# Editing a minibinder against a DtxR family repressor

Our target was the iron (metal) dependent repressor of the DtxR family from Bacillota.

Target sequence: MISVNSSRENYIQAIYRLSSEVGYTTNKEISDFFKISKSSASEMVKKLKSENYLEVENKQISLTNEGVELAEKIISAHRIWEYFLSEYLDMSLEEIHKQSDLLEHVTDDELLEKLNKFLNYPKKCPCGEIIYENK

Starting minibinder: STEAEAELERIHEETEELFDQLEEQGKRGENSAASLEARIARTKELMVALAAAKEAFEAEVTDPKKLRKVGRKFDLVMQLLEDLLEDLEEALQ

Modelled complex:
């Protein structure tokens, strides 16, 4: 059950993670991450570049400022849900990650803000990761 | 491992220059077979040099965090060289 936005958001989030240490990633890393062909990864990279989420220079793929903002919003939604599920519901760590992975893609701005306000704008998830929305 | 890391950076920089050269000479129609063959040979030399530098790095460094981070940089540049080689061979066809 992956919408068009969910697929784009998954790529942006993966590229954010893959590029974090050295500032870029490659088409091979993306295709390996998703277990798809290089050509399929290249098509999505071209699409996201045309939408101003990616930069590509000498086969080195990185996020634009707009791409970073989108990635951090998605990651924030994920971590805010993890905080809620961890602090208010007695779920296994595996189930918390599974549910937060699903919820991050379907949480619009209004729901995220109301949830965030209810939780008093936590700066970190229980695992110590930064919630970028509240930094 | 500072020598291996310096070699990594030198190879990365030369790889970027070779990408730029391929693009620029392609625009001018100046990619002769001899020029492309020379650049293919250079690219393969860089791949050998990078692999040797990575082995030297791994033999010298014991810190698991550094092995992971810098090792990944070696792997990424190898992927760029593989892509460059593919582009050069395609241009030669």
């Amino acid at each position: 059950m992956i919408s068009v936005n969910s697929s784009r958001e998954n790529y942006i989030q993966a590229i954010y993670r893959l590029s974090s240490e050295v500032g870029y990633t490659t088409n091979k890393e993306i295709s390996d991450f998703f277990k798809i062909s290089k050509s399929s990864a290249s098509e999505m990279v071209k699409k996201l570049k045309s939408e101003n989420y990616l930069e590509v220079e000498n086969k080195q793929i990185s996020l634009t400022n707009e791409g970073v903002e989108l990635a951090e919003k998605i990651i924030s939604a994920h971590r805010i849900w993890e905080y809620f599920l961890s602090e208010y519901l007695d779920m296994s760590l595996e189930e918390i990650h599974k549910q937060s992975d699903l919820l991050e893609h379907v949480t619009d701005d209004e729901l995220l803000e109301k949830l965030n306000k209810f939780l008093n704008y936590p700066k970190k998830c229980p695992c110590g990761e930064i919630i970028y929305e509240n930094k | 491992s500072t020598e291996a890391e310096a070699e990594l950076e030198r190879i990365h920089e030369e790889t970027e220059e070779l990408f730029d050269q391929l693009e620029e000479q392609g625009k001018r129609g100046e990619n002769s077979a001899a020029s492309l063959e020379a650049r293919i040979a250079r690219t393969k030399e860089l791949m050998v040099a990078l692999a040797a530098a990575k082995e030297a790095f791994e033999a010298e460094v014991t810190d698991p965090k550094k092995l992971r981070k810098v090792g990944r940089k070696f792997d990424l540049v190898m992927q760029l060289l593989e892509d460059l080689l593919e582009d050069l061979e395609e241009a030669l066809q």

The structures and binding effects we followed, however plausible, were computed rather than measured.

## E16K

Against the running best, our starting design, E16K was predicted to leave a far poorer binder. Glu16, on the binder's first helix, had hydrogen-bonded to Gln60 on a target strand. With lysine, the binder could not be placed reliably. Lysine cannot accept a hydrogen bond, and its positive charge may also have been unwelcome near the target's Lys59.

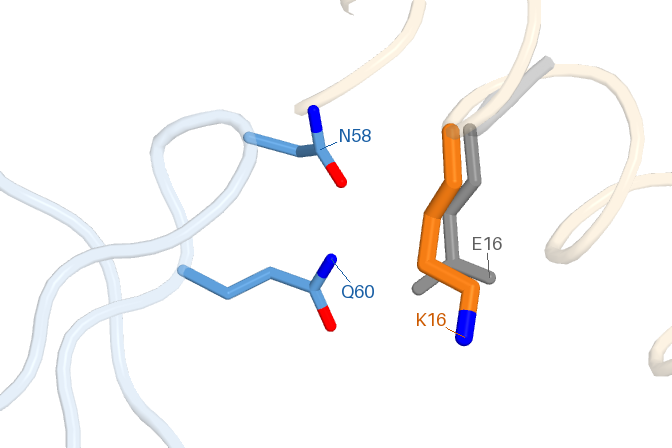
E16K beside target Asn58 and Gln60, with the old side chain in gray, the new one in orange and target residues in blue. Throughout, dashed lines are the polar contacts of just the one model drawn; the text counts only contacts that most of the models share.

## L80Y

Relative to the running best, L80Y probably bound much worse. Leu80, on the binder's third helix, had nestled against the target's Tyr24, Lys59 and Gln60. Tyrosine left the binding mode uncertain, perhaps because its rigid ring could not fit a space suited to leucine.

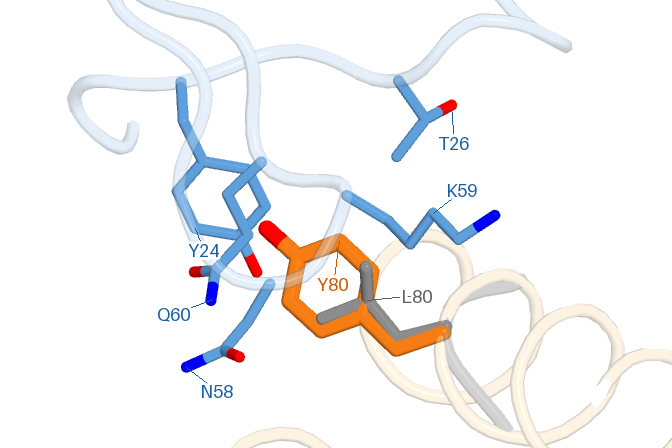
L80Y laid onto the earlier pose, with target Tyr24, Lys59, Gln60 and their neighbors.

## H12I

The H12I mutant lost a great deal of predicted affinity. On the first helix, His12 had rested against the target's Tyr24 and hydrogen-bonded to its Gln60. Isoleucine offers neither a flat ring nor a polar group, which may explain why no dependable complex emerged.

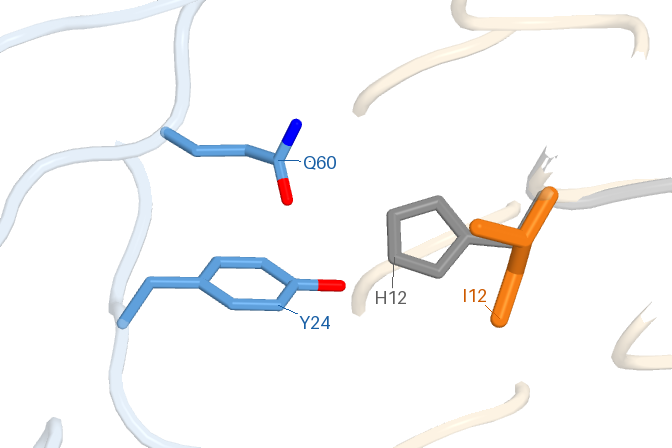
H12I laid onto the earlier pose, with target Tyr24 and Gln60.

## L80N

With L80N, computed binding went sharply downward, and the binder's placement became unclear. Asparagine is close to leucine in size but polar, so it presumably made a poor partner for the target's Tyr24 ring and the hydrocarbon stem of its Lys59.

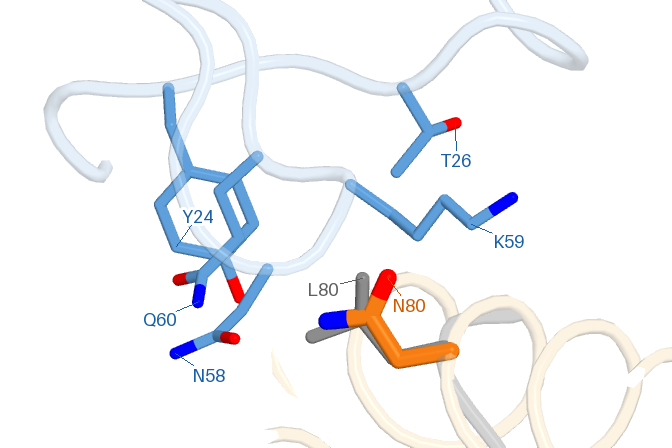
L80N laid onto the earlier pose, with target Tyr24, Lys59, Gln60 and their neighbors.

## L80F

With L80F present, the binder's modelled hold loosened greatly. Phenylalanine kept the position hydrophobic, yet we had no trustworthy arrangement to replace leucine's contacts. Tyrosine's hydroxyl was therefore unlikely to have been the whole problem, and the site seemed to care about shape too.

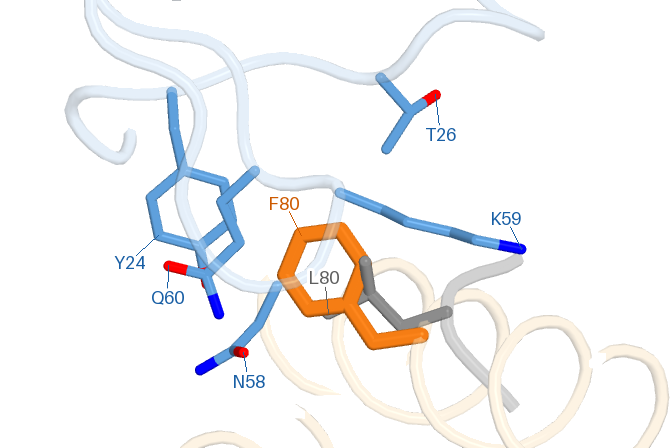
L80F with target Tyr24, Lys59, Gln60 and their neighbors.

## R68K

Set against the running best, the R68K mutant was about the same in predicted binding. Arg68, on the third helix, had formed a salt bridge with Glu21 on a target helix, whereas lysine made no lasting contact. That bridge seemed dispensable, at least while the positive charge remained. We kept arginine.

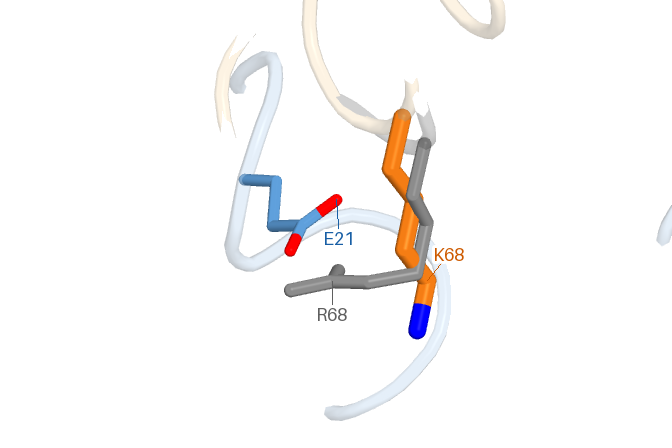
R68K with target Glu21.

## K73V

K73V was predicted to make a much poorer binder than the running best. Lys73, on the third helix, had lain against the target's Val22, and with valine the docking became uncertain. Lysine's long stem can serve as a hydrophobic surface. Valine may have been too short to replace it, and its branching near the backbone suits helices less well.

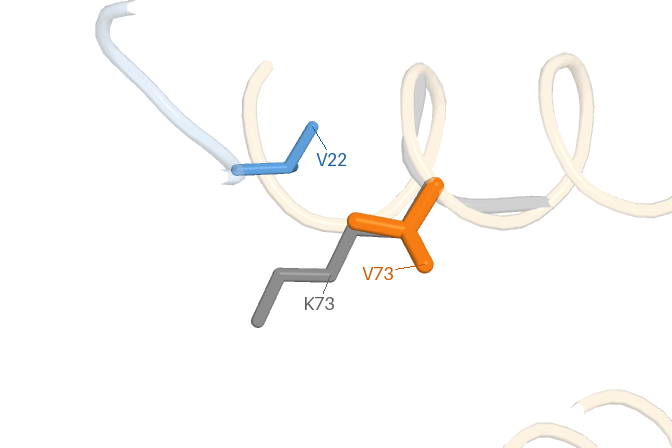
K73V laid onto the earlier pose, with target Val22.

## R72L

The R72L mutant probably bound far worse than the running best. From the third helix, Arg72 had touched the target's Leu18, hydrogen-bonded to its backbone, and made salt bridges with Glu21 and Glu29. Leucine could supply none of that polar chemistry, a likely reason why the binder found no convincing position.

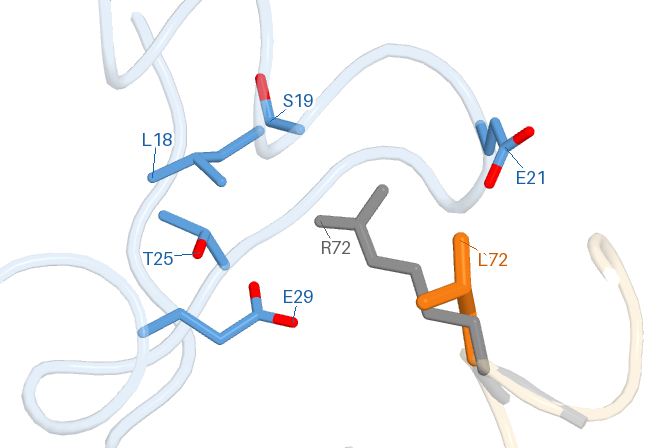
R72L laid onto the earlier pose, with target Leu18, Glu21, Glu29 and their neighbors.

## L76F

The L76F mutant suffered a large loss of computed affinity. Leu76, one helical turn from the binder's Leu80, had fitted against the target's Val22, Tyr24 and Glu29. With phenylalanine the complex was poorly defined, suggesting that here too there was little room for a ring.

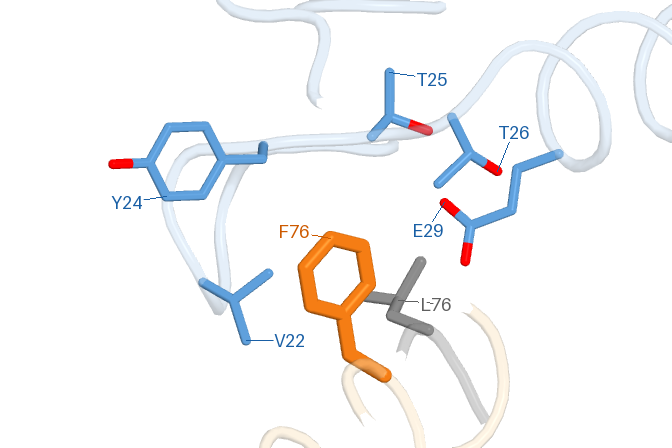
L76F with target Val22, Tyr24, Glu29 and their neighbors.

## H12Y

For H12Y, predicted binding headed steeply down, and the binder's position was left in doubt. Tyrosine has both a ring and a hydrogen-bonding group, but it reaches farther than histidine. Taken with isoleucine, this suggested that meeting the target's Tyr24 and Gln60 together depended on histidine's compact, polar ring.

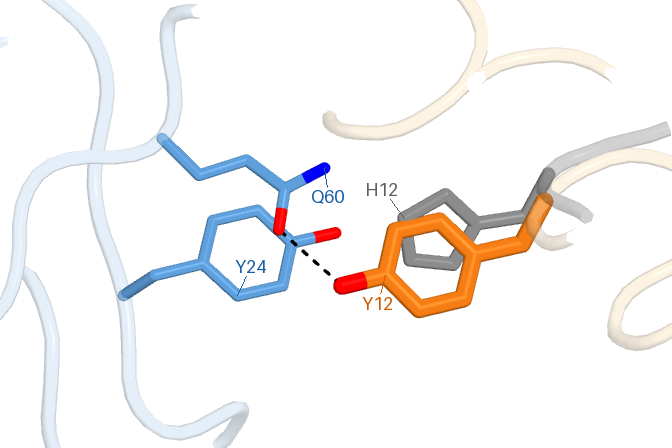
H12Y with target Tyr24 and Gln60.

## K73T

With K73T, the binder's expected grip loosened, though less severely than with valine. Again there was no reliable model of the complex. Threonine is also short and branched, so both edits fitted the idea that reaching the target's Val22 needed length. The contacts did not explain why threonine cost less.

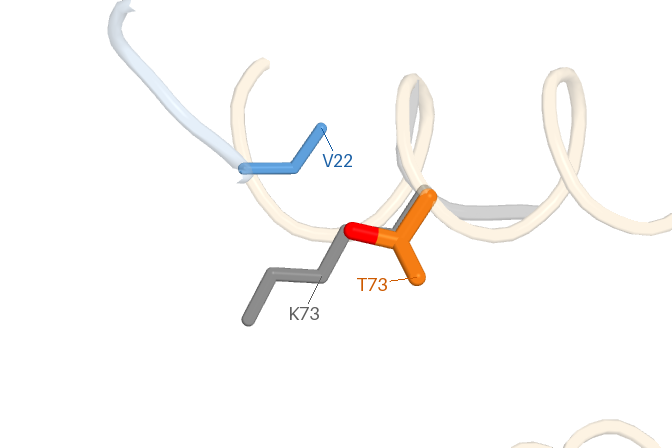
K73T laid onto the earlier pose, with target Val22.

## V70T

When we compared the V70T mutant with the running best, its predicted binding was superior. Position 70 lies on the third helix, and neither valine nor the similarly shaped but more polar threonine touched the target consistently. The contacts therefore offered no explanation. We carried V70T forward in the new running best.

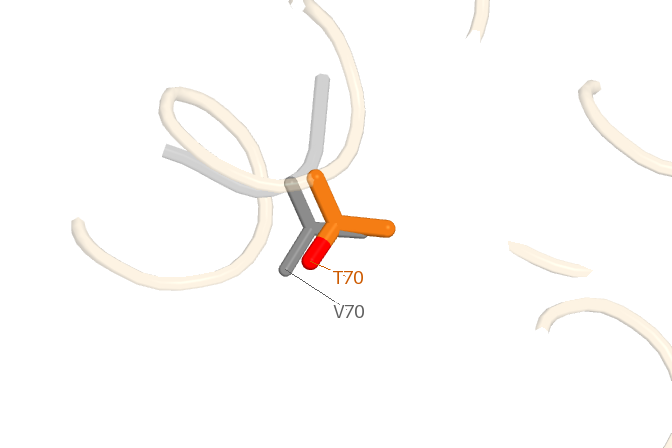
V70T, with no target residue close enough to be drawn.

## D87K

Against this running best, D87K was predicted to leave a far weaker binder. Asp87, late in the third helix, had formed a salt bridge with Lys59 in a target loop. The edit probably turned attraction into repulsion, and the binder no longer docked convincingly.

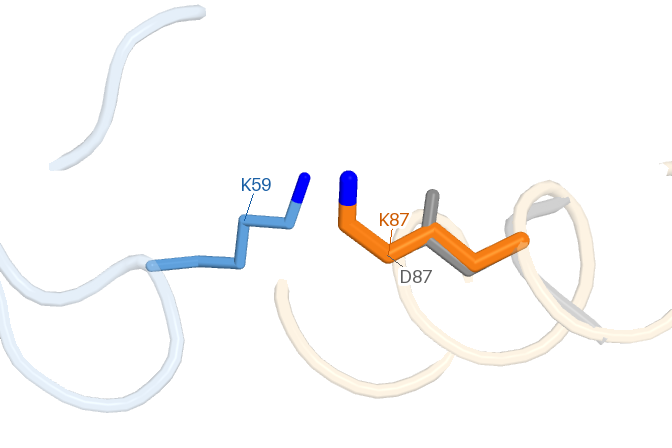
D87K laid onto the earlier pose, with target Lys59.

## D87Q

D87Q probably bound much worse than the running best, and its placement too was unreliable. Glutamine is neutral and can hydrogen-bond, so repulsion could not account for both results at this position. We inferred that the target's Lys59 needed a negative partner here.

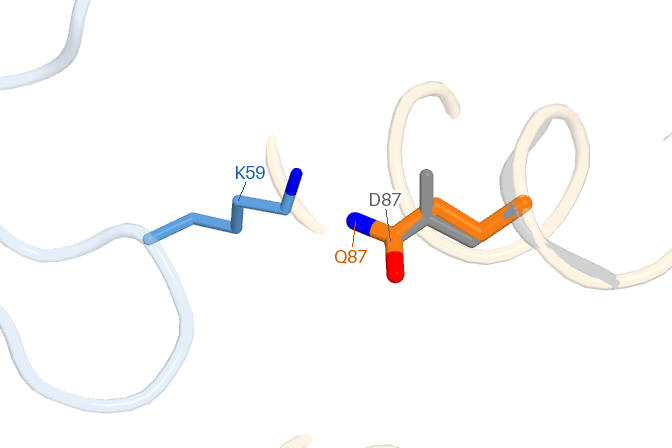
D87Q laid onto the earlier pose, with target Lys59.

## D83Q

The D83Q mutant gained predicted affinity. On the third helix, both the old aspartate and the new glutamine leaned against the target's Lys59. Elsewhere, the binder's Glu86 gained a salt bridge with target Lys38, and its Glu16 came up against target Asn58. Binder Arg72 picked up contact with target Val22 but lost its bridge to Glu21.

Glutamine's longer, neutral side chain may have let the helix settle differently, with Asp87 still there to balance the charge of Lys59. D83Q joined V70T in the running best.

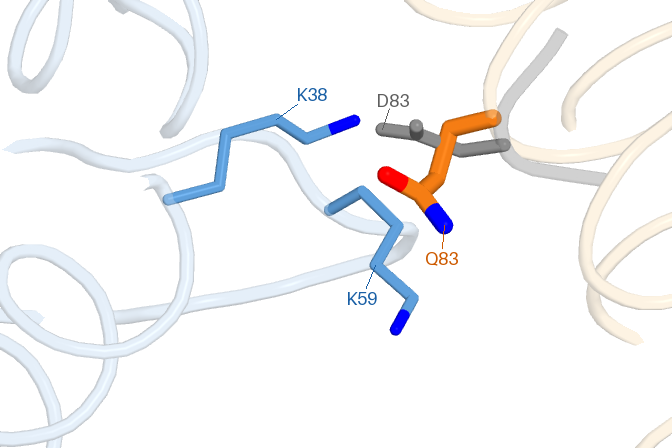
D83Q with target Lys38 and Lys59.

## E16S

With E16S, the direction of computed binding was strongly downward. The binder's Glu16 had by now been touching target Asn58 as well as hydrogen-bonding to Gln60, and serine only grazed them. Lysine had offered length without a hydrogen-bond acceptor, and serine an acceptor without length or charge. Glutamate apparently supplied the combination needed.

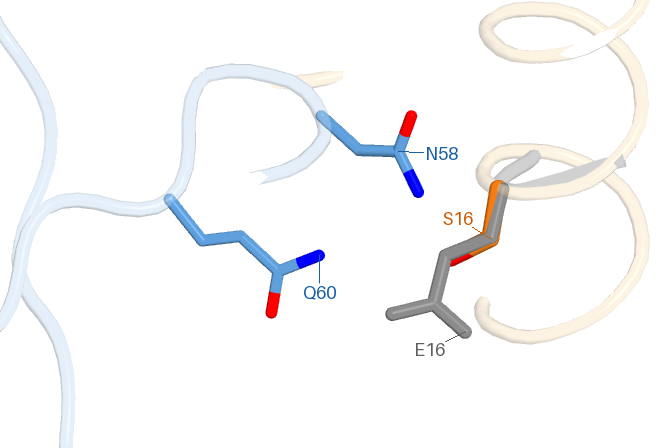
E16S with target Asn58 and Gln60.

## L80A

Once L80A was present, the modelled hold slackened greatly, and the binding mode was unresolved. Alanine presumably left a gap where leucine had met the target's Tyr24, Lys59 and Gln60. Larger, polar and smaller replacements had now all pointed toward a medium-sized aliphatic side chain.

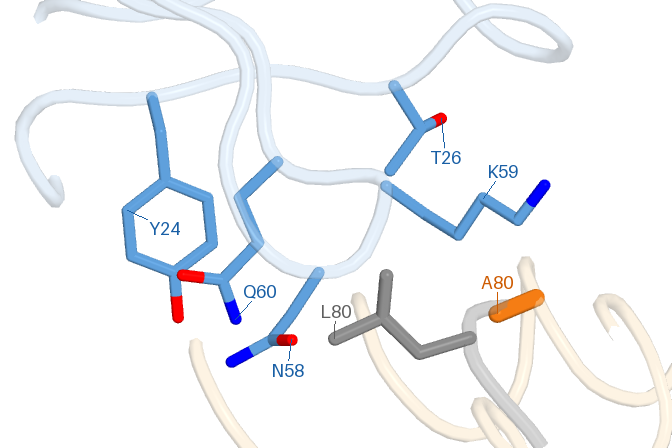
L80A with target Tyr24, Lys59, Gln60 and their neighbors.

## Q79D

Set against the running best, the Q79D mutant came out superior in predicted binding. Gln79, on the third helix, had hydrogen-bonded to the target's Thr26 and rested against its Lys28. Aspartate kept both interactions and also pressed against Thr26. The binder's Leu80 now reached Thr26 too, while its Arg72 traded contact with target Val22 for Leu18.

The shorter side chain may have allowed a closer fit. Its negative charge plausibly suited Lys28, although no salt bridge appeared. We kept Q79D.

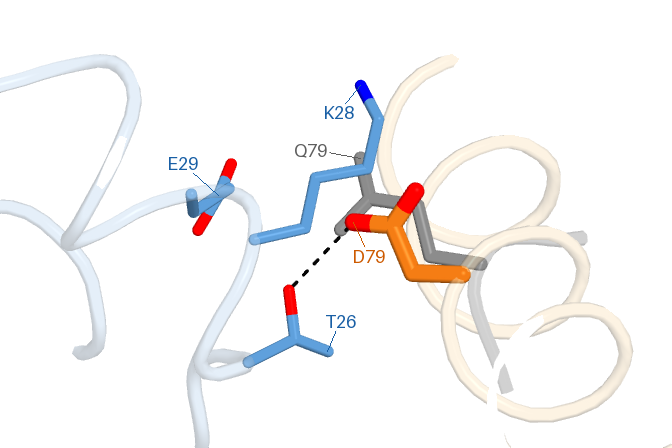
Q79D with target Thr26, Lys28 and Glu29.

## V70T+D83Q+Q79D

The best design overall carried V70T+D83Q+Q79D. It was predicted to bind far better than the starting design, with a confidently modelled interface.

Final sequence: STEAEAELERIHEETEELFDQLEEQGKRGENSAASLEARIARTKELMVALAAAKEAFEAEVTDPKKLRKTGRKFDLVMDLLEQLLEDLEEALQ

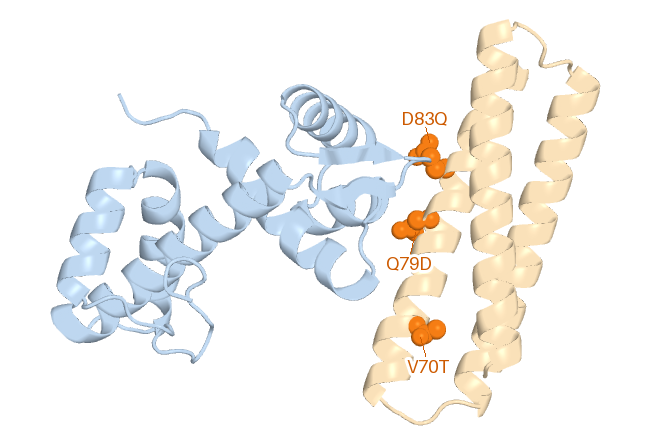
The whole final complex, with the target in pale blue, the binder in pale orange and the side chains that differ from the start as orange spheres.

## What this target wanted from a binder

The predictions favored leucines at binder positions 76 and 80, flanking the target's Tyr24. Aromatic replacements fared badly at both, as did small or polar ones at 80. Nearby, a long side chain at 73 was preferred for reaching target Val22, and short, branched ones were best avoided.

On the first helix, they favored histidine at 12 and glutamate at 16, both hydrogen-bonding to target Gln60. Binder Phe19 and Asp20 also met the target's Asn58–Lys59 loop, but were never tested.

Among the charges, the predictions favored arginine at 72, facing target Leu18, Glu21 and Glu29, and an acid at 87, facing Lys59. Removing either charge was costly, whereas position 68 tolerated lysine.

The computed gains came from modest changes: aspartate at 79 beside target Thr26 and Lys28, neutral glutamine at 83 against Lys59, and, for reasons the contacts did not reveal, threonine at 70. The approach they favored was to preserve the snug leucines and key polar partners, and to tune the positions around them.